# Fitting a minibinder to a DUF1653 protein

The site on this DUF1653 domain-containing protein, from Novosphingobium sp. AP12, poses a problem of mixed chemistry. Its helices present tryptophan, phenylalanine and methionine alongside histidines and charges of both signs. A binder has to cover the greasy groups without stripping water from their polar neighbours and leaving them unpaired.

Target sequence: MAAPAAPDAITRDDRLMAAKALGYRSIEDATDYRNSSKQDREFADMCEWFSLHRMRHQAPRVPAAARWRHKKRGTEYEVVAVGELQMSSNMLVDGSSVVIYRGDDDRHWVRCEDEFHDGRFEKVETT

Starting binder, 89 residues: MTKEELKNILLKAAEKYKEKFGVDASELAEKAAKIIEEKLEKEVTREDGEKVLKELKEIAAESLKNNEKQLAAFFYALLMVKSFLEENQ

Computed backbone of the complex, before any changes:
Amino acid sequence: MAAPAAPDAITRDDRLMAAKALGYRSIEDATDYRNSSKQDREFADMCEWFSLHRMRHQAPRVPAAARWRHKKRGTEYEVVAVGELQMSSNMLVDGSSVVIYRGDDDRHWVRCEDEFHDGRFEKVETT
Amino acid sequence: MTKEELKNILLKAAEKYKEKFGVDASELAEKAAKIIEEKLEKEVTREDGEKVLKELKEIAAESLKNNEKQLAAFFYALLMVKSFLEENQ
């Protein structure tokens, strides 16, 4: 029986990356019915390659139950998601990976993934 | 087909991509060309070419995991090699 977790479908982001990589202006242009079968195969292959790259580099999503403690302040945080920062200020590049986290006051905070893991946070083991 | 042809397709595609999009993947393309030179015989079967192509994709995935633009440039170059392999077998 095929593994039930197997179908990480090709995402819209994978298709955008593939379209951009091949010089299309949009997914619509990349899937235009007038494209040749060779163009369609190239787009499909590129989508697959980006999807495999994404799955290979899925950062370990910290499970919702995992807790992290700021070593100096002692406050604990749950990592909500590893995400993408849009419209970021200086010091970030387009498409940077970010960590989204929520404090006990329900405020959400966002940091570049590299900064979150630069040692200022430690994982709180529960067992 | 020959490993020289594969190397030339790869390097030319990376250069074309740099001209069109301004993304320079030449360092990784040269590394890939070296791997093609080291791992393939002068005459290349489609099967051996595809095996090296798979290896190059894996190397790119490790080397460029946080550099989407260079990854796109390198994947484009590998795609041109794949197309060449398919057209000549």
């Amino acid at each position: 029986m095929a593994a039930p977790a197997a179908p990480d479908a090709i995402t819209r982001d994978d298709r955008l990356m593939a379209a951009k990589a091949l010089g299309y202006r949009s997914i619509e242009d990349a899937t235009d019915y007038r494209n040749s079968s060779k163009q369609d195969r190239e787009f499909a292959d590129m989508c697959e390659w980006f999807s495999l790259h994404r799955m290979r580099h899925q950062a370990p999503r910290v499970p919702a139950a995992a807790r992290w403690r700021h070593k100096k302040r002692g406050t604990e945080y749950e990592v909500v998601a590893v995400g993408e920062l849009q419209m970021s200020s200086n010091m970030l590049v387009d498409g940077s990976s970010v960590v989204i986290y929520r404090g006990d006051d329900d405020r959400h905070w966002v940091r570049c993934e590299d900064e979150f893991h630069d040692g200022r946070f430690e994982k709180v083991e529960t067992t | 087909m020959t490993k020289e042809e594969l190397k030339n397709i790869l390097l030319k595609a990376a250069e074309k991509y740099k001209e069109k999009f301004g993304v320079d993947a030449s360092e990784l393309a040269e590394k890939a060309a070296k791997i093609i030179e080291e791992k393939l015989e002068k005459e290349v079967t489609r099967e051996d070419g595809e095996k090296v192509l798979k290896e190059l994709k894996e190397i790119a995935a490790e080397s460029l995991k946080n550099n989407e633009k260079q990854l796109a440039a390198f994947f484009y170059a590998l795609l041109m090699v794949k197309s060449f392999l398919e057209e000549n077998q």

All structures and binding outcomes here were predicted by computer, and none was measured.

In the starting model, binder helix 4 laid Leu71, Phe75, Leu78 and Leu79 across the target's Met46, Trp49, Phe50 and His53. The binder's Lys82 and Glu87 formed salt bridges with target Asp45 and Lys38, respectively. From binder helix 3, Lys57 rested on target Trp49, Glu62 paired with target Arg56, and Ala61 made a backbone hydrogen bond to target His57.

A script chose the swaps, which always refer to binder positions. Each candidate was built on, and compared with, the parent sequence, meaning the best design up to that point.

## 1. K57R, E58L, E62D

These three swaps in helix 3 were predicted to strengthen binding. Arg57 lay against target Trp49 as the lysine had, Asp62 kept the salt bridge to target Arg56, and position 58 still only grazed that arginine. Such similar contacts did not explain the gain, and no single swap could be credited. All three entered the parent sequence.

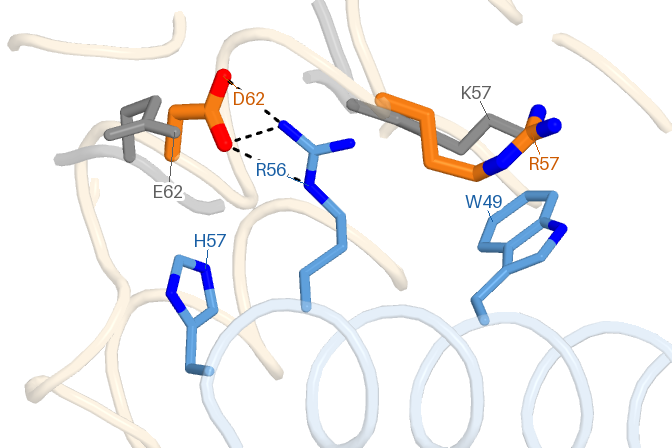
E62D and K57R near target Trp49, Arg56 and His57, with old side chains in gray, new ones in orange and target residues in blue. In every panel, a dashed line is a polar contact in that particular model; some don't hold up in repeat predictions, and the text doesn't count them.

## 2. K82Y

K82Y, in helix 4, was expected to hurt. The lysine had paired its charge with target Asp45 while leaning on target Trp49. Tyrosine only brushed the aspartate and lost the tryptophan, so a neutral ring probably could do neither job. Lys82 stayed.

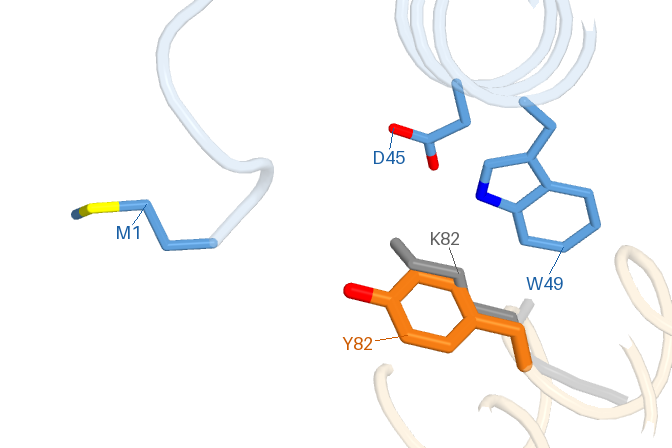
K82Y beside target Asp45 and Trp49.

## 3. S83H

With S83H in helix 4, predicted binding was essentially unchanged. Serine had scarcely reached target Lys38 and Glu42, whereas histidine met target Arg41 and Glu42 and hydrogen-bonded to target Asp45. The binder also shifted: its Tyr76 and Met80 gained contacts, its Leu71 and Leu79 lost some, and its Glu87 traded target Lys38 for Arg41. Gains and losses may have cancelled, and the swap was not kept.

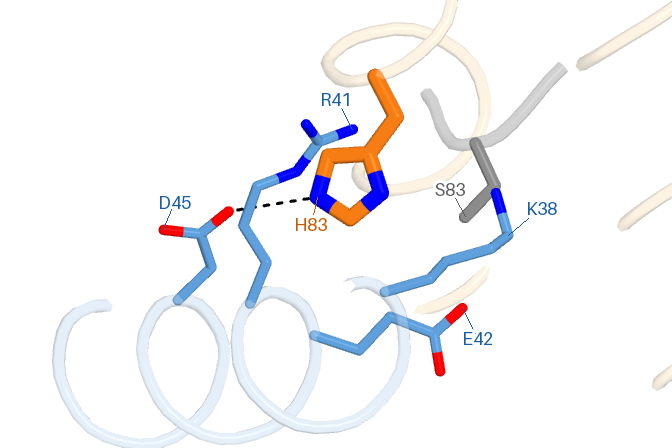
S83H among target Lys38, Arg41, Glu42 and Asp45.

## 4. L71F, E87M

The predicted effect of these helix 4 swaps was strongly negative. Leu71 had sat against target Phe50 and His53, and Glu87 had paired with target Lys38, but the candidate could not be placed reliably. Crowding by the ring or loss of the charge could have been responsible. Both swaps were dropped.

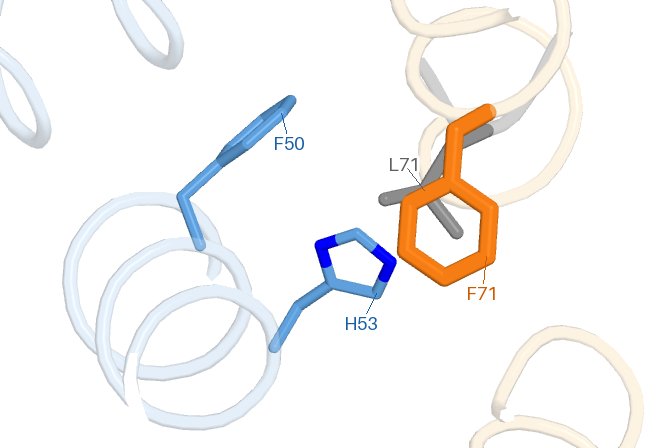
L71F with target Phe50 and His53.

## 5. K65R

K65R, in the loop between helices 3 and 4, came out about level by the score. Both long, positive side chains lay against target His57, which apparently distinguished little between them. The parent sequence kept lysine.

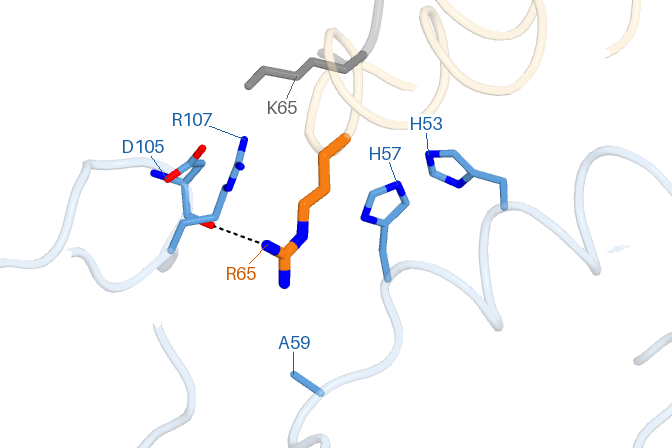
K65R near target His53, His57, Asp105 and Arg107.

## 6. L58I, L78K, E87N

This combination was predicted to weaken binding greatly and was discarded. No dependable complex emerged. In the parent sequence, Leu58 had skimmed target Arg56, Leu78 had covered part of target Trp49, and Glu87 had paired with target Lys38. Putting a charge in the hydrophobic face while removing a salt bridge was plausibly costly, though the effects could not be separated.

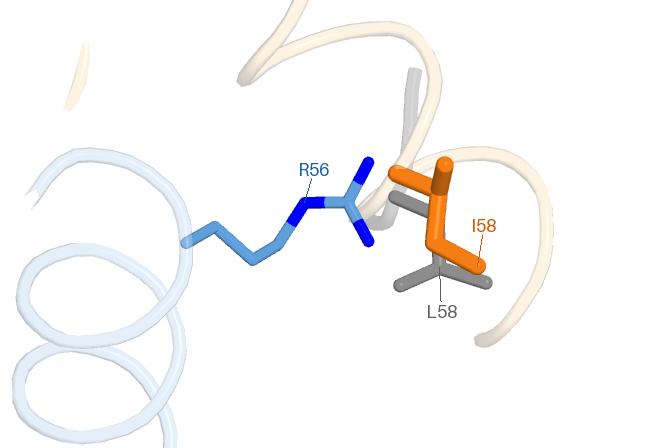
L58I near target Arg56, with the candidate overlaid on the earlier design's pose.

## 7. D62S, E68K, F75W

Together, these swaps were far inferior by the score, and none was retained. Asp62 had paired with target Arg56, Glu68 had touched target Met17, and Phe75 had nestled among target Met46, Trp49 and Phe50. Serine could not preserve the salt bridge, and an indole may have fitted the central patch poorly. With the candidate's placement uncertain, these explanations remained conjecture.

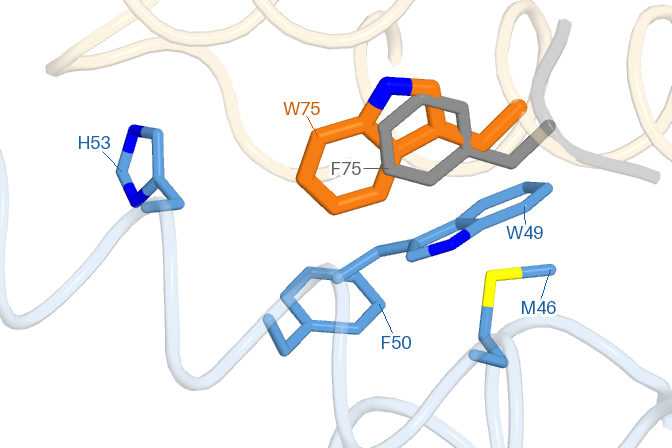
F75W with target Met46, Trp49, Phe50 and His53.

## 8. L64G, L71I, A72Y

These swaps were expected to hurt considerably. On helix 4, Ala72 had touched only target Ala21, while tyrosine also reached target Met17, Lys20 and Phe50. Ile71 kept target His53 but lost Phe50. Position 64 made no lasting target contact in either form, although glycine may have destabilized helix 3. The tyrosine's wider reach did not rescue the set, and the parent sequence stood.

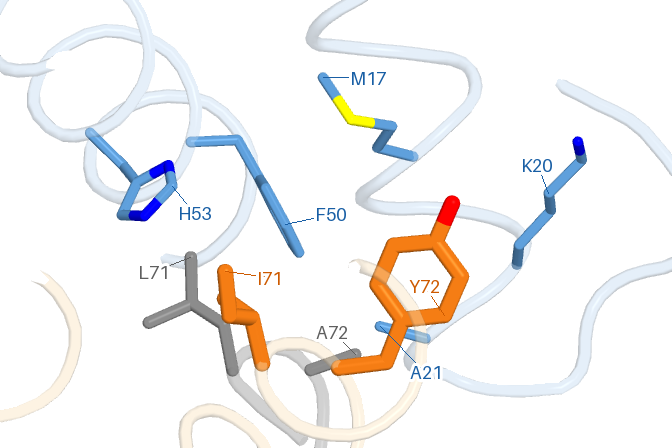
A72Y and L71I with target Met17, Lys20, Ala21, Phe50 and His53.

## 9. R57P, F75L, E87L

This trio had a large negative predicted effect and was set aside. Pro57 and Leu75 touched the same target residues as their predecessors, but Leu87 gave up the salt bridge to target Lys38. Elsewhere, binder Leu79 lost target Trp49, while binder Glu86 gained a salt bridge to target Arg41. Proline lacks the amide hydrogen that a helix uses, so distortion of helix 3 may have added to the losses.

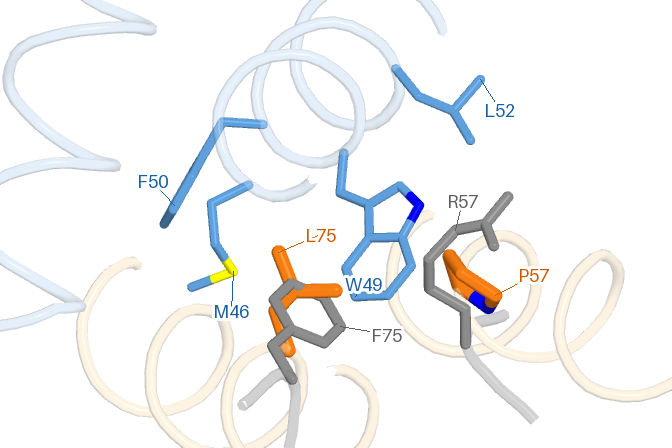
F75L and R57P with target Met46, Trp49, Phe50 and Leu52.

## 10. R46F, L53V

These two helix 3 swaps were expected to help. Leu53 had made no consistent target contact, but Val53 settled against target Trp49, while binder Leu71 slipped off target Phe50. Binder position 46 stayed out of the interface. Better enclosure of the tryptophan was a reasonable explanation, although an effect of R46F within the binder could not be excluded. Both swaps were carried forward.

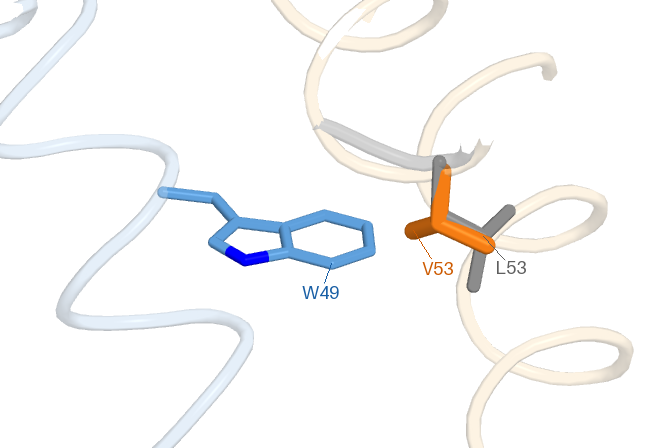
L53V beside target Trp49, with the old binder overlaid on the new pose.

## 11. K54Y, L78F

Adding these two aromatic residues was predicted to weaken binding sharply. Lys54, on helix 3, had lacked a regular target partner, whereas Leu78 had rested on target Trp49. The new complex was too uncertain to interpret, though a rigid ring at 78 may have fitted less well than leucine. Neither swap was kept.

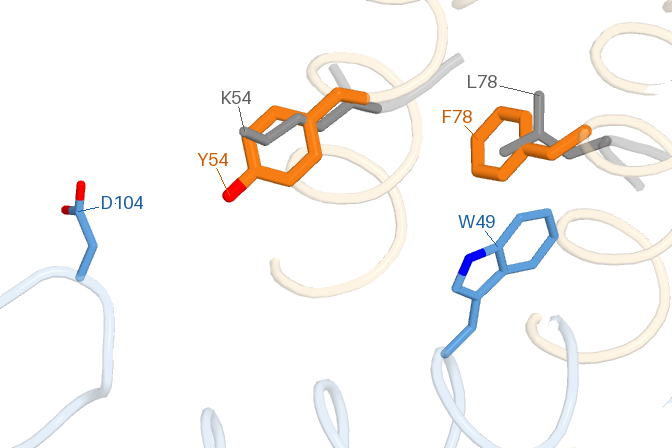
L78F and K54Y with target Trp49 and Asp104.

## 12. L79F

On its own, L79F in helix 4 was much inferior by the score. Leucine had spanned target Glu42, Asp45, Met46 and Trp49, where the acidic edge meets the hydrophobic patch. Phenylalanine left no trustworthy binding arrangement, suggesting that shape mattered here beyond hydrophobicity. Leu79 remained.

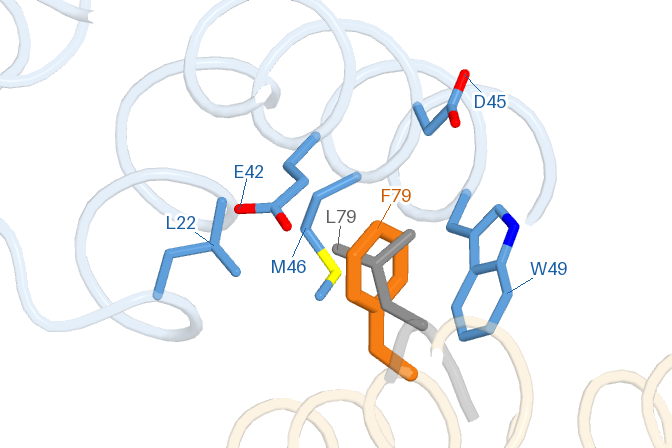
L79F among target Leu22, Glu42, Asp45, Met46 and Trp49.

## 13. F75H, L79F

Pairing F75H with L79F gave a strongly negative predicted effect, and the pair was rejected. Both original side chains had contacted target Met46 and Trp49, and their replacements yielded no reliable complex. A polar imidazole might suit that patch poorly, but L79F alone had already done great harm, so the histidine's share was unknown.

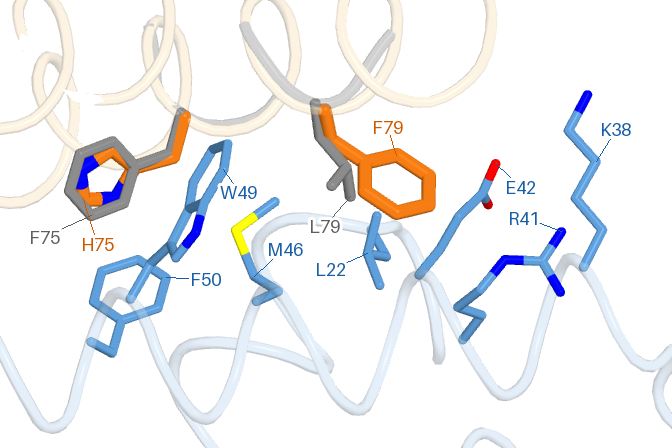
L79F and F75H near target Glu42, Met46, Trp49 and Phe50, with the candidate overlaid on the earlier design's pose.

## 14. L71I, L78Y, L79M

Replacing these three helix 4 leucines was expected to hurt badly. Leu71 had touched target His53, while Leu78 and Leu79 had both met target Trp49. The candidate's position on the target was unresolved. Its face was still largely hydrophobic, which again hinted at a need for particular shapes. The leucines were retained.

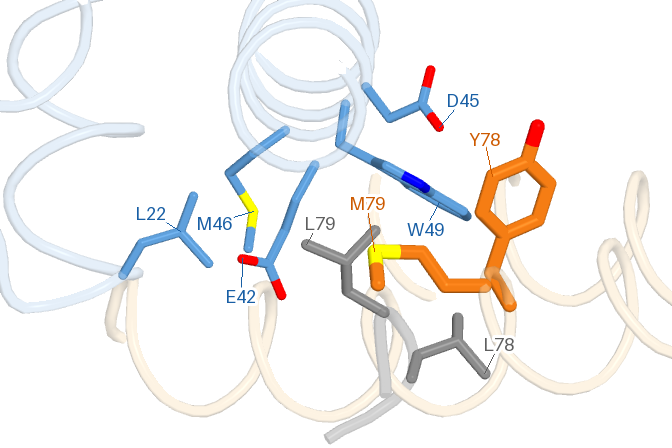
L79M and L78Y with target Glu42, Asp45, Met46 and Trp49.

## 15. K54N, L79W

This pair was predicted to weaken binding and was not adopted. Position 54 still had no stable target contact. Trp79 kept the leucine's partners, extended to target Lys38 and Arg41, and hydrogen-bonded to target Asp45, so the contacts did not account for the decline. The penalty was smaller than with L79F, which argued against bulk alone as the problem at 79.

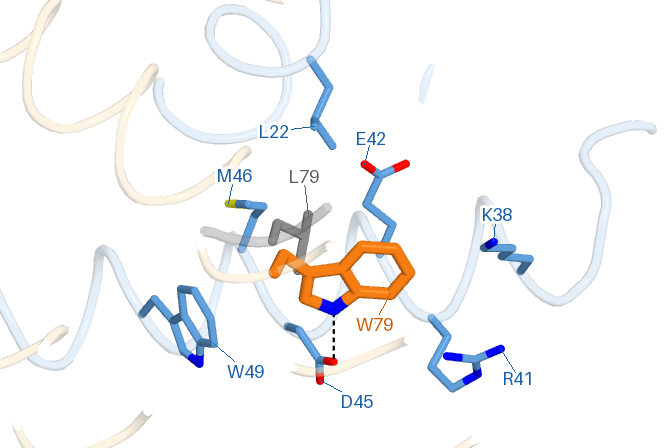
L79W among target Lys38, Arg41, Glu42, Asp45, Met46 and Trp49.

## 16. Y17I, L58H, E87W

By the score, this candidate was far inferior to the parent sequence, which stayed in place. Tyr17 on helix 1 had lightly touched target Lys20 and Ala21, Leu58 had by now settled on target Arg56, and Glu87 had paired with target Lys38. No credible arrangement was found after the swaps. Loss of the salt bridge was one possible cause among several.

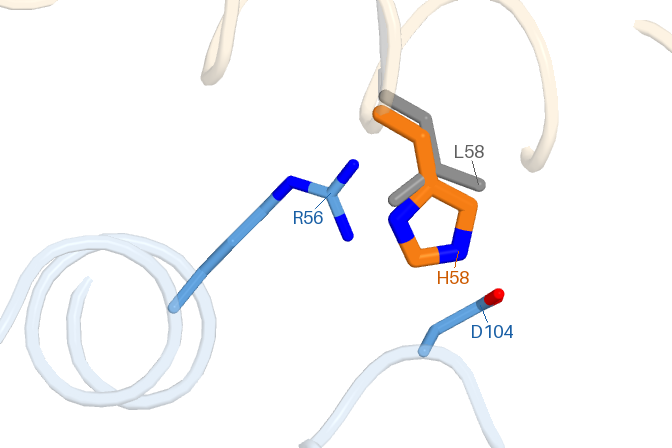
L58H near target Arg56 and Asp104, with the candidate overlaid on the earlier design's pose.

## 17. R57A, E68N, F75L

The predicted effect of these swaps was negative, and they were left behind. Ala57 still touched target Trp49, Asn68 met target Met17, and Leu75 reached target Met46, Trp49 and Phe50. The binder even gained contacts with target His53 and Phe50 elsewhere. The partners alone gave no explanation, although smaller side chains at 57 and 75 may have covered the patch less fully.

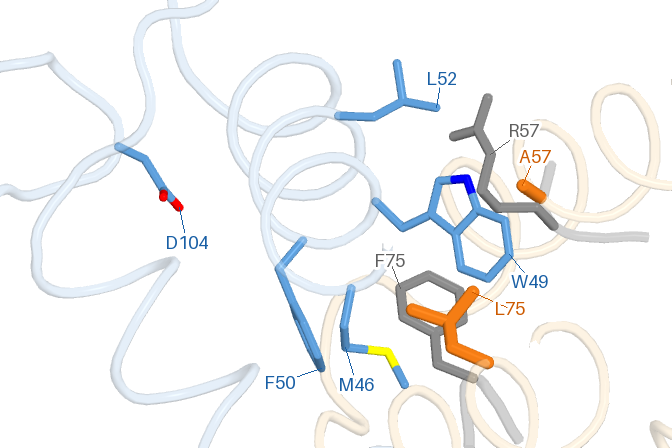
F75L and R57A with target Met46, Trp49, Phe50 and Leu52.

## 18. A61S

A61S, in helix 3, was predicted to strengthen binding greatly. Alanine had offered only a backbone hydrogen bond to target His57. Serine preserved it, lay against target His53, and added hydrogen bonds to both histidines, while binder Leu71 regained target Phe50. A hydroxyl can both donate and accept hydrogen bonds, so it probably satisfied the imidazoles with little added bulk. The swap was kept.

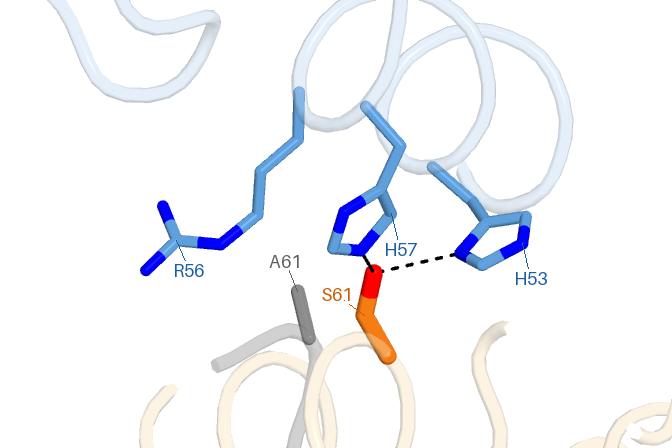
A61S with target His53, Arg56 and His57.

## The resulting design

Candidate 18 was the best overall, carrying R46F, L53V, K57R, E58L, A61S and E62D. It was far superior to the start by the score, and its interface was modelled with confidence.

Final sequence: MTKEELKNILLKAAEKYKEKFGVDASELAEKAAKIIEEKLEKEVTFEDGEKVVKELRLIASDSLKNNEKQLAAFFYALLMVKSFLEENQ

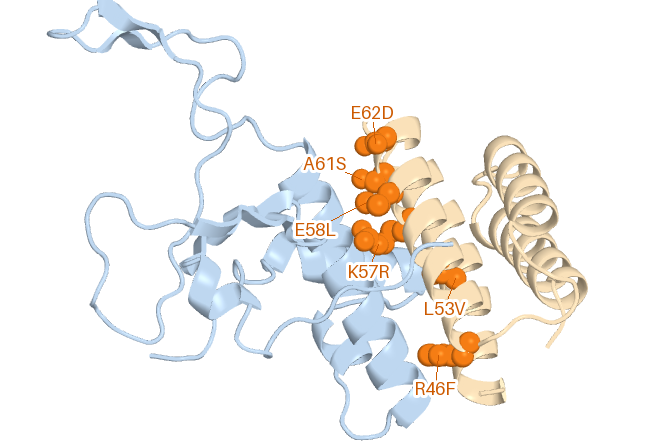
The whole final complex, with the target in pale blue, the binder in pale orange and side chains that differ from the start as orange spheres.

## What this target wants from a binder

The predictions favored a closely fitted hydrophobic face over target Met46, Trp49 and Phe50, made from binder Phe75 and leucines at 71, 78 and 79. Binder Val53 and Arg57 also bordered the tryptophan, although both arrived with other swaps. The clearest gain came from a small hydroxyl side chain at binder position 61, hydrogen-bonded to target His53 and His57.

Around that centre, the favored design matched charges: binder Asp62 with target Arg56, binder Lys82 with target Asp45, binder Glu87 with target Lys38 and, in the final model, binder Lys54 with target Asp104. Of these, only Lys82 was tested alone. Binder position 65 accepted lysine or arginine, and 83 accepted serine or histidine.

The predictions argued most directly against phenylalanine at 79 and tyrosine at 82. With less certainty, because the swaps came in groups, they also disfavored replacing Leu71, Phe75 or Leu78, neutralizing Glu87, and putting proline or glycine into helix 3. Reaching more of the target with a larger ring brought no predicted advantage in these candidates, whereas keeping the hydrophobic fit and giving nearby polar groups a compact partner did.